The target is a ribosomal subunit interface protein from Bacteroidota, possibly a single domain of it: MEIGIHAVGFSMAGNLRDFVEAKVSKLVRFDDDIESADVYLKLGNDQEERKVAEVKLQLRGDVLFAEKPGASFEEATDEAVEAVRRQLMKRKGKQRD

The starting binder is a nanobody, numbered sequentially along its chain: QVQLVESGGGLVQAGGSLRLSCAASGFTFDDGVMAWYRQAPGKEREWVAAIILAIDRTRYADSVKGRFTISRDNAKNTVYLQMNSLKPEDTAVYYCNVLDVGGWVGSKHYWGQGTQVTVSA

Computed backbone of the complex, before any changes:
Amino acid sequence: MEIGIHAVGFSMAGNLRDFVEAKVSKLVRFDDDIESADVYLKLGNDQEERKVAEVKLQLRGDVLFAEKPGASFEEATDEAVEAVRRQLMKRKGKQRD
Amino acid sequence: QVQLVESGGGLVQAGGSLRLSCAASGFTFDDGVMAWYRQAPGKEREWVAAIILAIDRTRYADSVKGRFTISRDNAKNTVYLQMNSLKPEDTAVYYCNVLDVGGWVGSKHYWGQGTQVTVSA
Repeated sequence: MEIGIHAVGFSMAGNLRDFVEAKVSKLVRFDDDIESADVYLKLGNDQEERKVAEVKLQLRGDVLFAEKPGASFEEATDEAVEAVRRQLMKRKGKQRD
Repeated sequence: QVQLVESGGGLVQAGGSLRLSCAASGFTFDDGVMAWYRQAPGKEREWVAAIILAIDRTRYADSVKGRFTISRDNAKNTVYLQMNSLKPEDTAVYYCNVLDVGGWVGSKHYWGQGTQVTVSA
């Protein structure tokens, strides 16, 4: 199980990497079907200065993806992780049906 | 309520060693981050080391790699920072930090009161 965290166009602080990894690792503990996770942190437009987090989960035979903006990378990560978590729950519901 | 109590600081000569402890209460070591930060007078608080609890992964600032080791004892709800080959620039107040990620959205940092480490030349 691999977690990749990537800063696009900036140097990532250690505590930010810790935060992102901690959030993503909750998902991995929650669902054994997850084979890998990648997070991309990107800077948005200068006027809005939004931060963007993109989360991609690789499962057996499926890929789940979300990209969310936020005032901080932490906020954006929370939003993206929540979005893929909802996709995981929906996928589990289909499997029961 | 999360509470953190640091101990183990003191005065030590350059090249010496100290072991810091951080006892946590009101927090279980299931997920989240246990970390050490430090702050020298007139400087910003600096991240030093962390354990990502869910996957037991340790990370270190470049300035301390190879000299410091973070570890934990889940039975005692305690995190340690073993500091070897200490240098005068390691002089700072060392703070234990918990990042509680218990909910899926949101998180909270909890801080200890700090323990002084002084490294003499």

The site is mainly helical, spanning target residues Gly14 to Arg29 and Asp78 to Arg85. The binder's CDR2 and framework Trp47 lie around target Asp18 and Glu21, CDR1 reaches Lys26 and Arg29, and CDR3 bridges the two stretches. All structures and binding effects here are computed, not measured. Each variant is compared with the template, the best design so far. Substituted residues are always the binder's, and their contact partners the target's.

The first variant pairs p.Val101Gln with p.Gly102Ser in CDR3. Val101 rests against Ala22 and Lys23, and both backbones hydrogen-bond to Lys26. The pair is predicted to benefit binding and becomes the template. Those contacts persist, and Gln101 adds a hydrogen bond to the Phe19 backbone. Its amide may help anchor the loop, though neither substitution is tested alone.

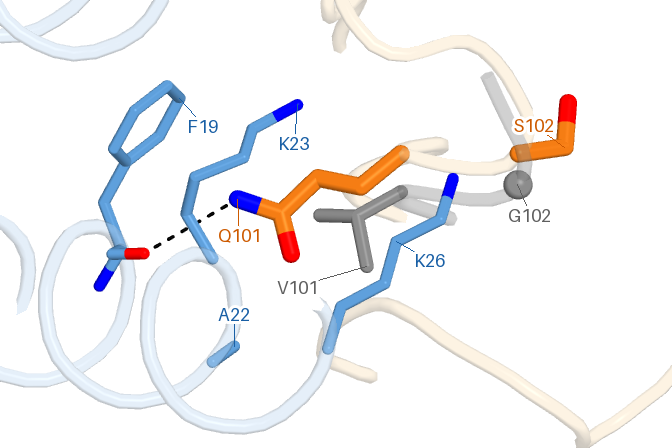
p.Val101Gln and p.Gly102Ser beside target Phe19, Ala22, Lys23 and Lys26, with old side chains gray, new ones orange and target residues blue. Dashes in these pictures mark polar contacts in a single prediction; the text goes by what most predictions agree on, which may be fewer bonds.

Further along CDR3, p.Gly106Lys and p.Ser107Gly replace residues that hydrogen-bond to Asp78, with Ser107 also contacting Phe19 and Lys23. Modeling suggests a large loss of affinity. No reliable pose emerges, so the cause is uncertain, but lysine may not fit where glycine brings the backbone close to the target.

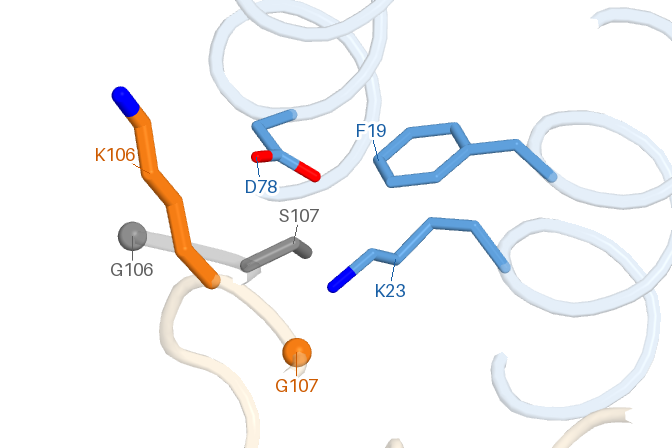
p.Gly106Lys and p.Ser107Gly with target Phe19, Lys23 and Asp78.

p.Arg59His replaces an arginine that forms salt bridges with Asp18 and Glu21 but also lies against the positive Arg17. It greatly improves predicted binding and is carried forward. His59 still touches Arg17 and hydrogen-bonds to Glu21. A mostly neutral side chain probably relieves repulsion, outweighing the lost salt bridges.

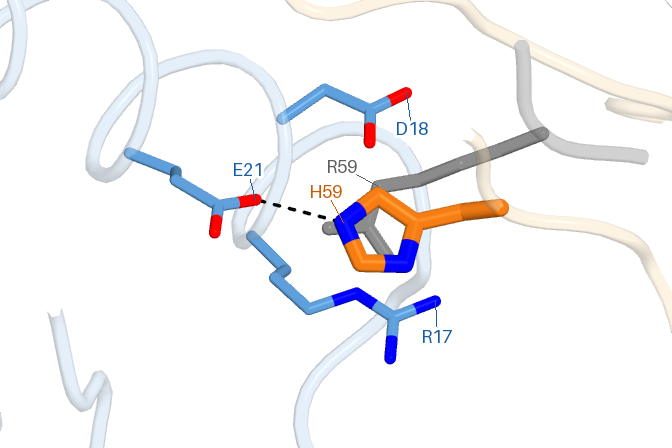
p.Arg59His with target Arg17, Asp18 and Glu21.

p.His59Arg restores that arginine, alongside p.Ser102Phe and p.Trp104Phe. Ser102 binds Lys26 through its backbone, while Trp104 nestles among Lys26, Leu27, Phe30, Val81 and Arg85. Under these substitutions, predicted binding is much worse. Arg59 again crowds Arg17, Phe102 only grazes Lys26, and Phe104 no longer reaches Val81. The reversion is a likely culprit, though the others may contribute.

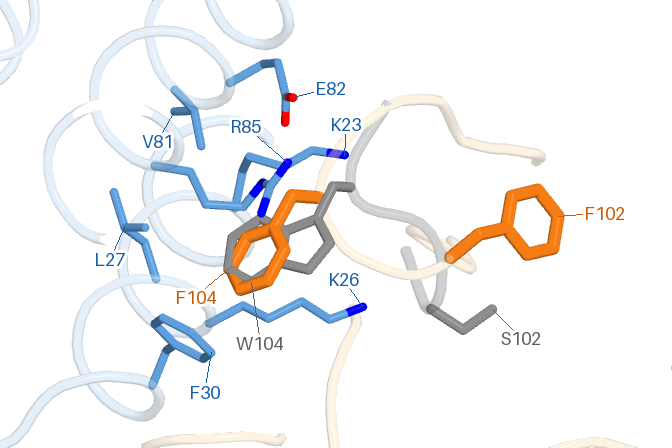
p.Ser102Phe and p.Trp104Phe with target Lys23, Lys26, Leu27, Phe30, Val81 and Arg85.

p.Asp30Ser alters a CDR1 residue that skims Arg29, and p.Val105Ile one that sits against Asp78 and Glu82. Applied to the template, they are predicted to be roughly neutral and are not kept. The Ser30 backbone bonds to Arg29 and Ile105 extends to Glu79, but extra hydrocarbon probably offers an acidic surface little.

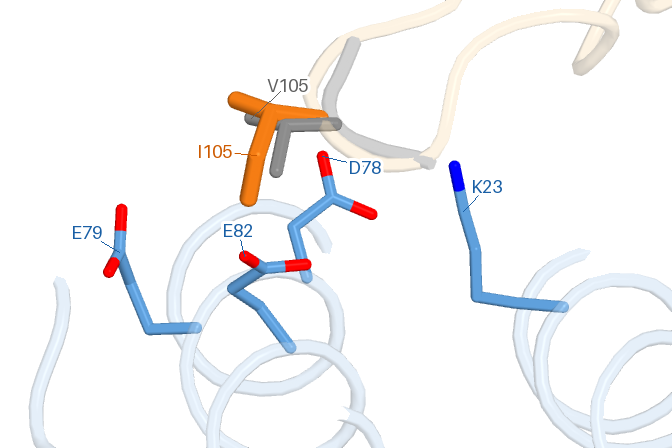
p.Val105Ile with target Lys23, Asp78, Glu79 and Glu82.

p.Gly32Tyr comes with p.Ile55Leu. Gly32 lies just within reach of Ala22, and Ile55 covers Glu21 and Ser25. In the model, the binder loses much of its affinity. Leu55 keeps its partners and adds Ile3, while Tyr32 finds no stable contact. Binder Ile52 loses Asp18, so bulk at position 32 may disturb the neighboring loop.

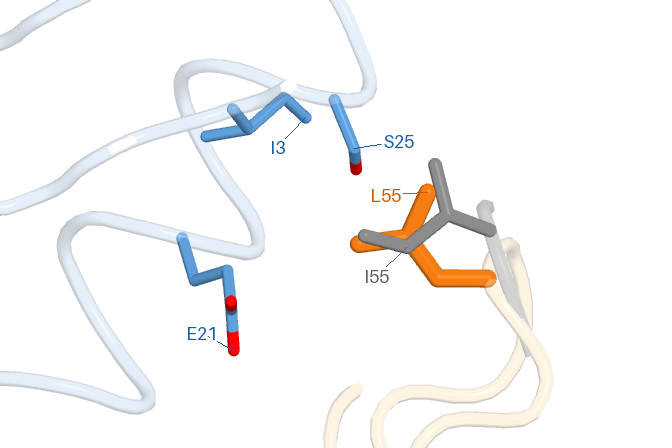
p.Ile55Leu with target Ile3, Glu21 and Ser25.

p.Ile52Met, p.Gly103Gln and p.Val105Tyr change residues that contact, respectively, Asp18, Glu21 and Ala22; Lys26; and Asp78 and Glu82. Together they sharply weaken predicted binding. Met52 loses Ala22, the Gln103 backbone bonds to Lys23 instead, and Tyr105 trades Glu82 for Glu79. Flexible methionine may fit the helix less snugly than isoleucine, but its share is unclear.

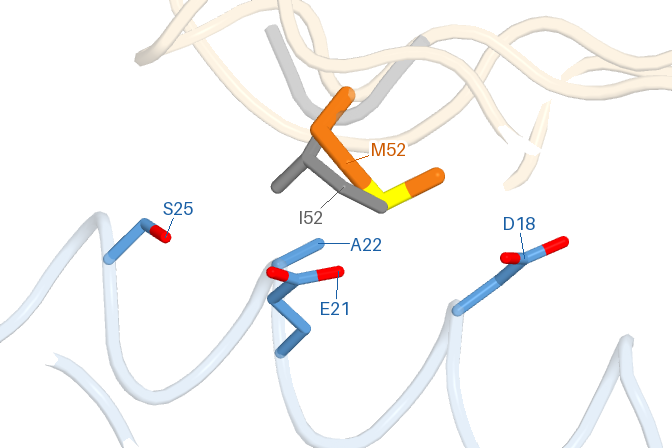
p.Ile52Met with target Asp18, Glu21, Ala22 and Ser25.

Next, p.Asp30Gly, p.His59Asn and p.Val105Pro replace residues facing Arg29, the Arg17–Glu21 patch and the Asp78–Glu82 patch. With these, computed binding is worse. Gly30 holds no contact, Pro105 only brushes Glu82, and Asn59 bonds to Asp18 in place of histidine's partners. Binder Trp47 and Ile52 also stop packing against Asp18, suggesting a looser fit.

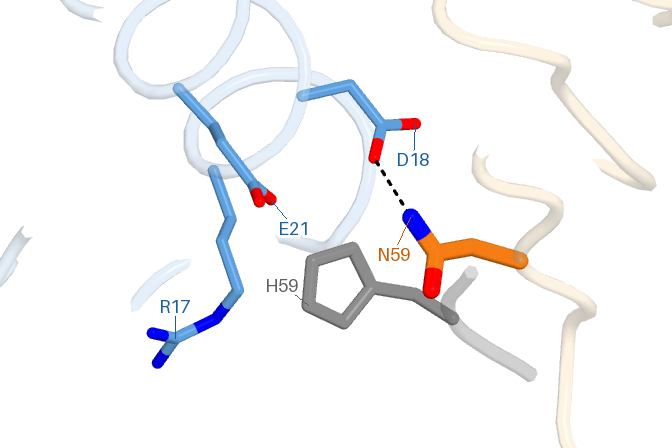
p.His59Asn with target Arg17, Asp18 and Glu21.

p.Trp104Ile and p.Gly106Asp replace the tryptophan lodged by Leu27 and Val81 and the glycine whose backbone bonds to Lys23 and Asp78. The combination is predicted to be detrimental. Both new residues make only glancing contact. Isoleucine is probably too small for the tryptophan's niche, and aspartate may be repelled by Asp78.

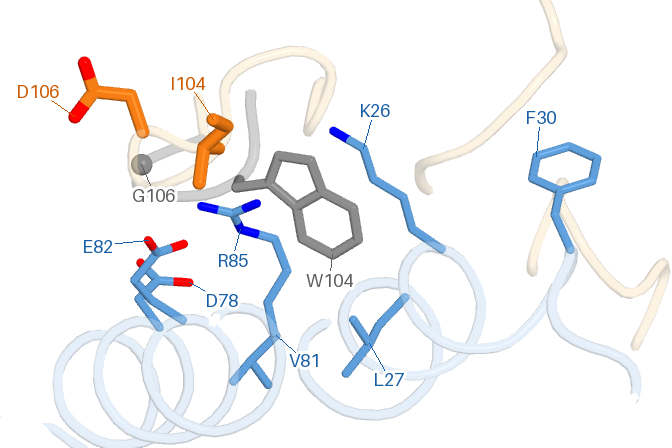
p.Trp104Ile and p.Gly106Asp with target Lys26, Leu27, Phe30, Asp78, Val81, Glu82 and Arg85.

p.Val105Arg alone replaces the valine against Asp78 and Glu82. Modeling suggests that affinity is about unchanged, and the template stays. Arg105 forms a salt bridge with Glu79 but gives up valine's packing and approaches Arg86, effects that may cancel.

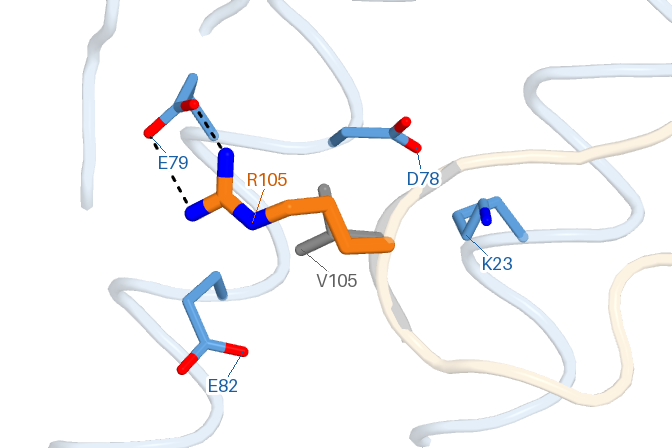
p.Val105Arg with target Lys23, Asp78, Glu79 and Glu82.

p.Gly32Ala and p.Ser102Lys alter the glycine near Ala22 and the serine bonded to Lys26. They weaken predicted binding. Lys102 keeps the backbone bond and Ala32 has no lasting contact, while binder Asp31 and Ile52 stop packing against Lys26 and Asp18. Position 32 may need glycine's flexibility, or the added charge may sit poorly near Lys26.

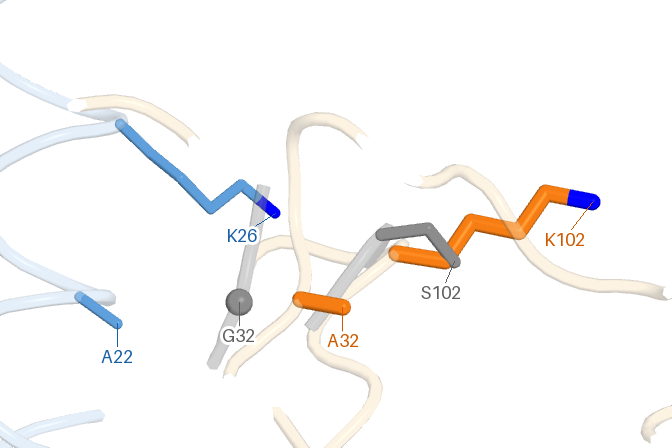
p.Gly32Ala and p.Ser102Lys with target Ala22 and Lys26.

p.Ala50Val, p.Ala54Ser and p.Ser107Gly follow. Ala54 rests on Ser25, while Ala50 and Ser107 lightly touch Asp18 and Phe19. Under this trio, predicted binding is far worse. The model settles on no dependable pose, leaving no contacts to explain the loss.

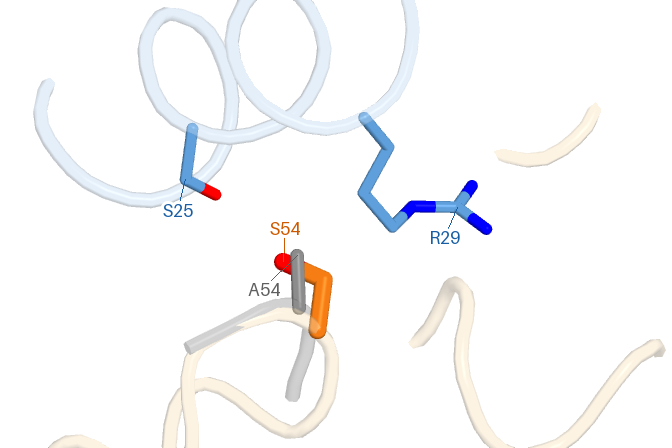
p.Ala54Ser, laid onto the template's pose, with target Ser25 and Arg29.

p.Asp30Tyr, p.Gly32Pro and p.Ser107Asn change residues in marginal contact with Arg29, Ala22 and Phe19. They are predicted to be strongly detrimental. Asn107 settles against Phe19, but Tyr30 and Pro32 gain nothing, and binder Asp31, Ala54 and Ile55 lose their packing on Lys26 and Ser25. Proline may distort CDR1 and its neighbor.

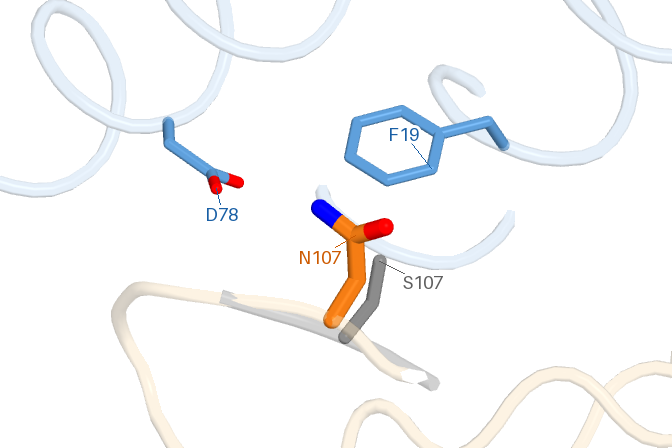
p.Ser107Asn with target Phe19 and Asp78.

p.Asp30Leu accompanies p.Val33Pro and p.Ile52Gly. Asp30 skims Arg29, Val33 touches Asp18, and Ile52 spans Asp18, Glu21 and Ala22. Modeling indicates a steep fall in affinity. No trustworthy pose remains; removing the central isoleucine side chain and constraining CDR1 are both plausible causes.

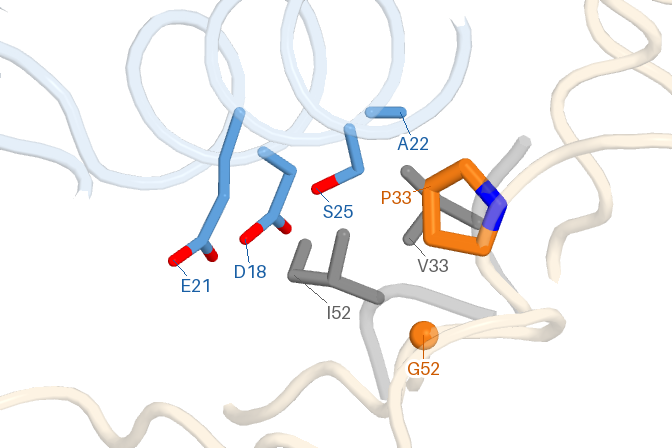
p.Ile52Gly and p.Val33Pro with target Asp18, Glu21, Ala22 and Ser25.

p.Ala54Asp alone changes the CDR2 alanine resting on Ser25. It greatly weakens predicted binding. Yet Asp54 hydrogen-bonds to Ser25 and the Lys26 backbone and forms a salt bridge with Arg29. These contacts do not explain the result, although stripping water from a carboxylate can cost more than its new bonds return.

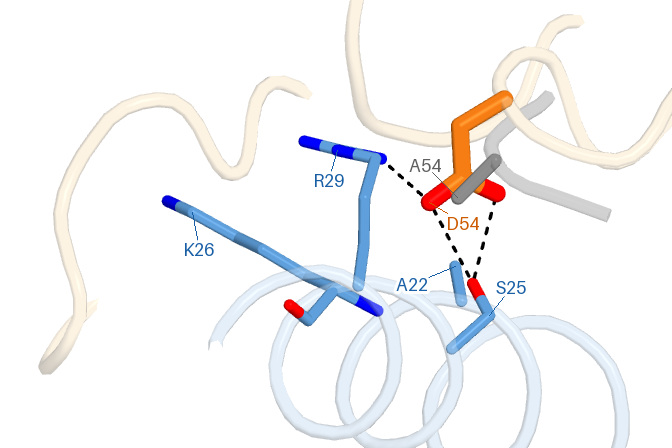
p.Ala54Asp with target Ala22, Ser25, Lys26 and Arg29.

p.Gly32Asp, p.Ser102Arg and p.Gly103Ala replace the glycine near Ala22 and the CDR3 residues whose backbones bond to Lys26. With them, computed binding is worse. The Lys26 bonds survive and Ala103 adds Lys23, but Asp32 finds no partner and CDR2 loses its packing on Ser25. Losing Gly32 or placing positive charge near Lys26 could again be responsible.

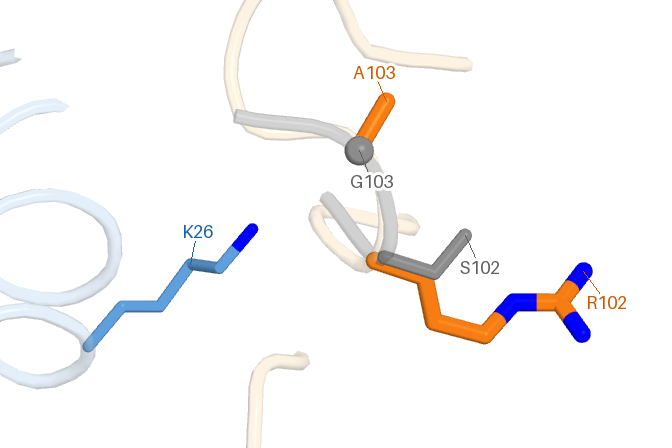
p.Ser102Arg and p.Gly103Ala with target Lys26.

p.Ala54Arg, p.Gly103Asn and p.Val105Arg change the residues meeting Ser25, Lys26 and the Asp78–Glu82 patch. The set is predicted to benefit binding and becomes the template. Arg54 lies on Ser25 despite the nearby positive Arg29, and the Asn103 backbone bonds to Lys23. Arg105 pairs with Glu79 and touches Glu82, while binder Asp31 regains a salt bridge with Lys26. Since p.Val105Arg alone is neutral, the gain probably needs at least one of the others.

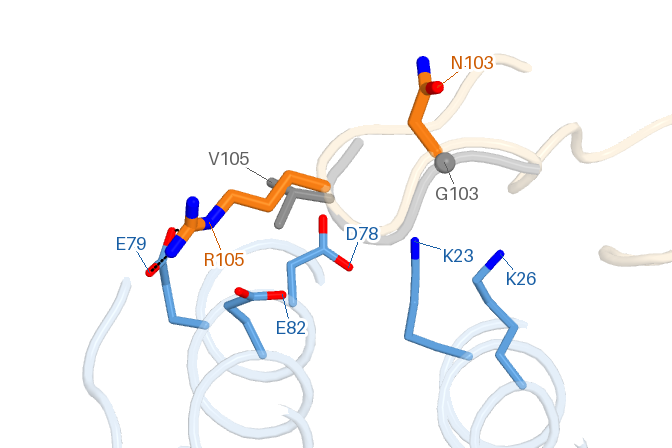
p.Val105Arg and p.Gly103Asn with target Lys23, Lys26, Asp78, Glu79 and Glu82.

p.Ser107Gly alone removes a side chain that only brushes Phe19. Modeling suggests that the binder retains its affinity, and the template stands. Gly107 is similarly peripheral, which hints that the earlier losses involving this substitution arise from its companions, although the template differs.

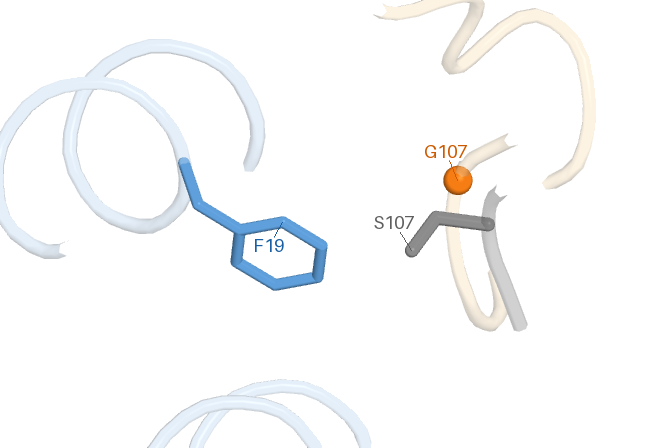
p.Ser107Gly with target Phe19.

The best design carries p.Ala54Arg, p.Arg59His, p.Val101Gln, p.Gly102Ser, p.Gly103Asn and p.Val105Arg, and is predicted to bind far better than the start, with a confidently modeled interface: QVQLVESGGGLVQAGGSLRLSCAASGFTFDDGVMAWYRQAPGKEREWVAAIILRIDRTHYADSVKGRFTISRDNAKNTVYLQMNSLKPEDTAVYYCNVLDQSNWRGSKHYWGQGTQVTVSA

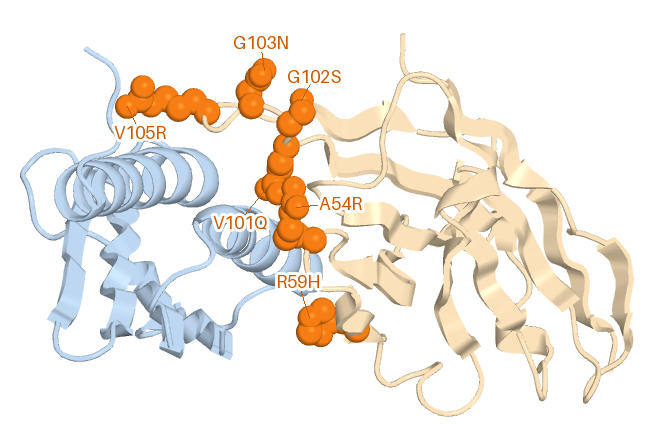
The final complex, with the target pale blue, the binder pale orange and side chains that differ from the start as orange spheres.

The predictions favor a binder that covers target Asp18, Glu21 and Ala22 with hydrophobic side chains, notably Trp47 and Ile52, and offers salt bridges from Arg57 to Glu21 and from Asp31 to Lys26 and Arg29. The clearest preference is histidine over arginine at position 59, beside target Arg17. In CDR3, they favor Gln101 reaching the helix backbone, a large aromatic at 104 against Leu27 and Val81, and glycine at 106. Backbone hydrogen bonds to Lys23, Lys26 and Asp78 hold this loop in place. Position 105 accepts valine, isoleucine or arginine, and 107 tolerates glycine.

The predictions argue against aspartate at 54, however attractive its contacts look. Replacing Gly32, Ile52, Trp104 or Gly106, or putting a bulky residue at 102, also accompanies a predicted loss every time, but only in combined variants, so those cautions are less certain.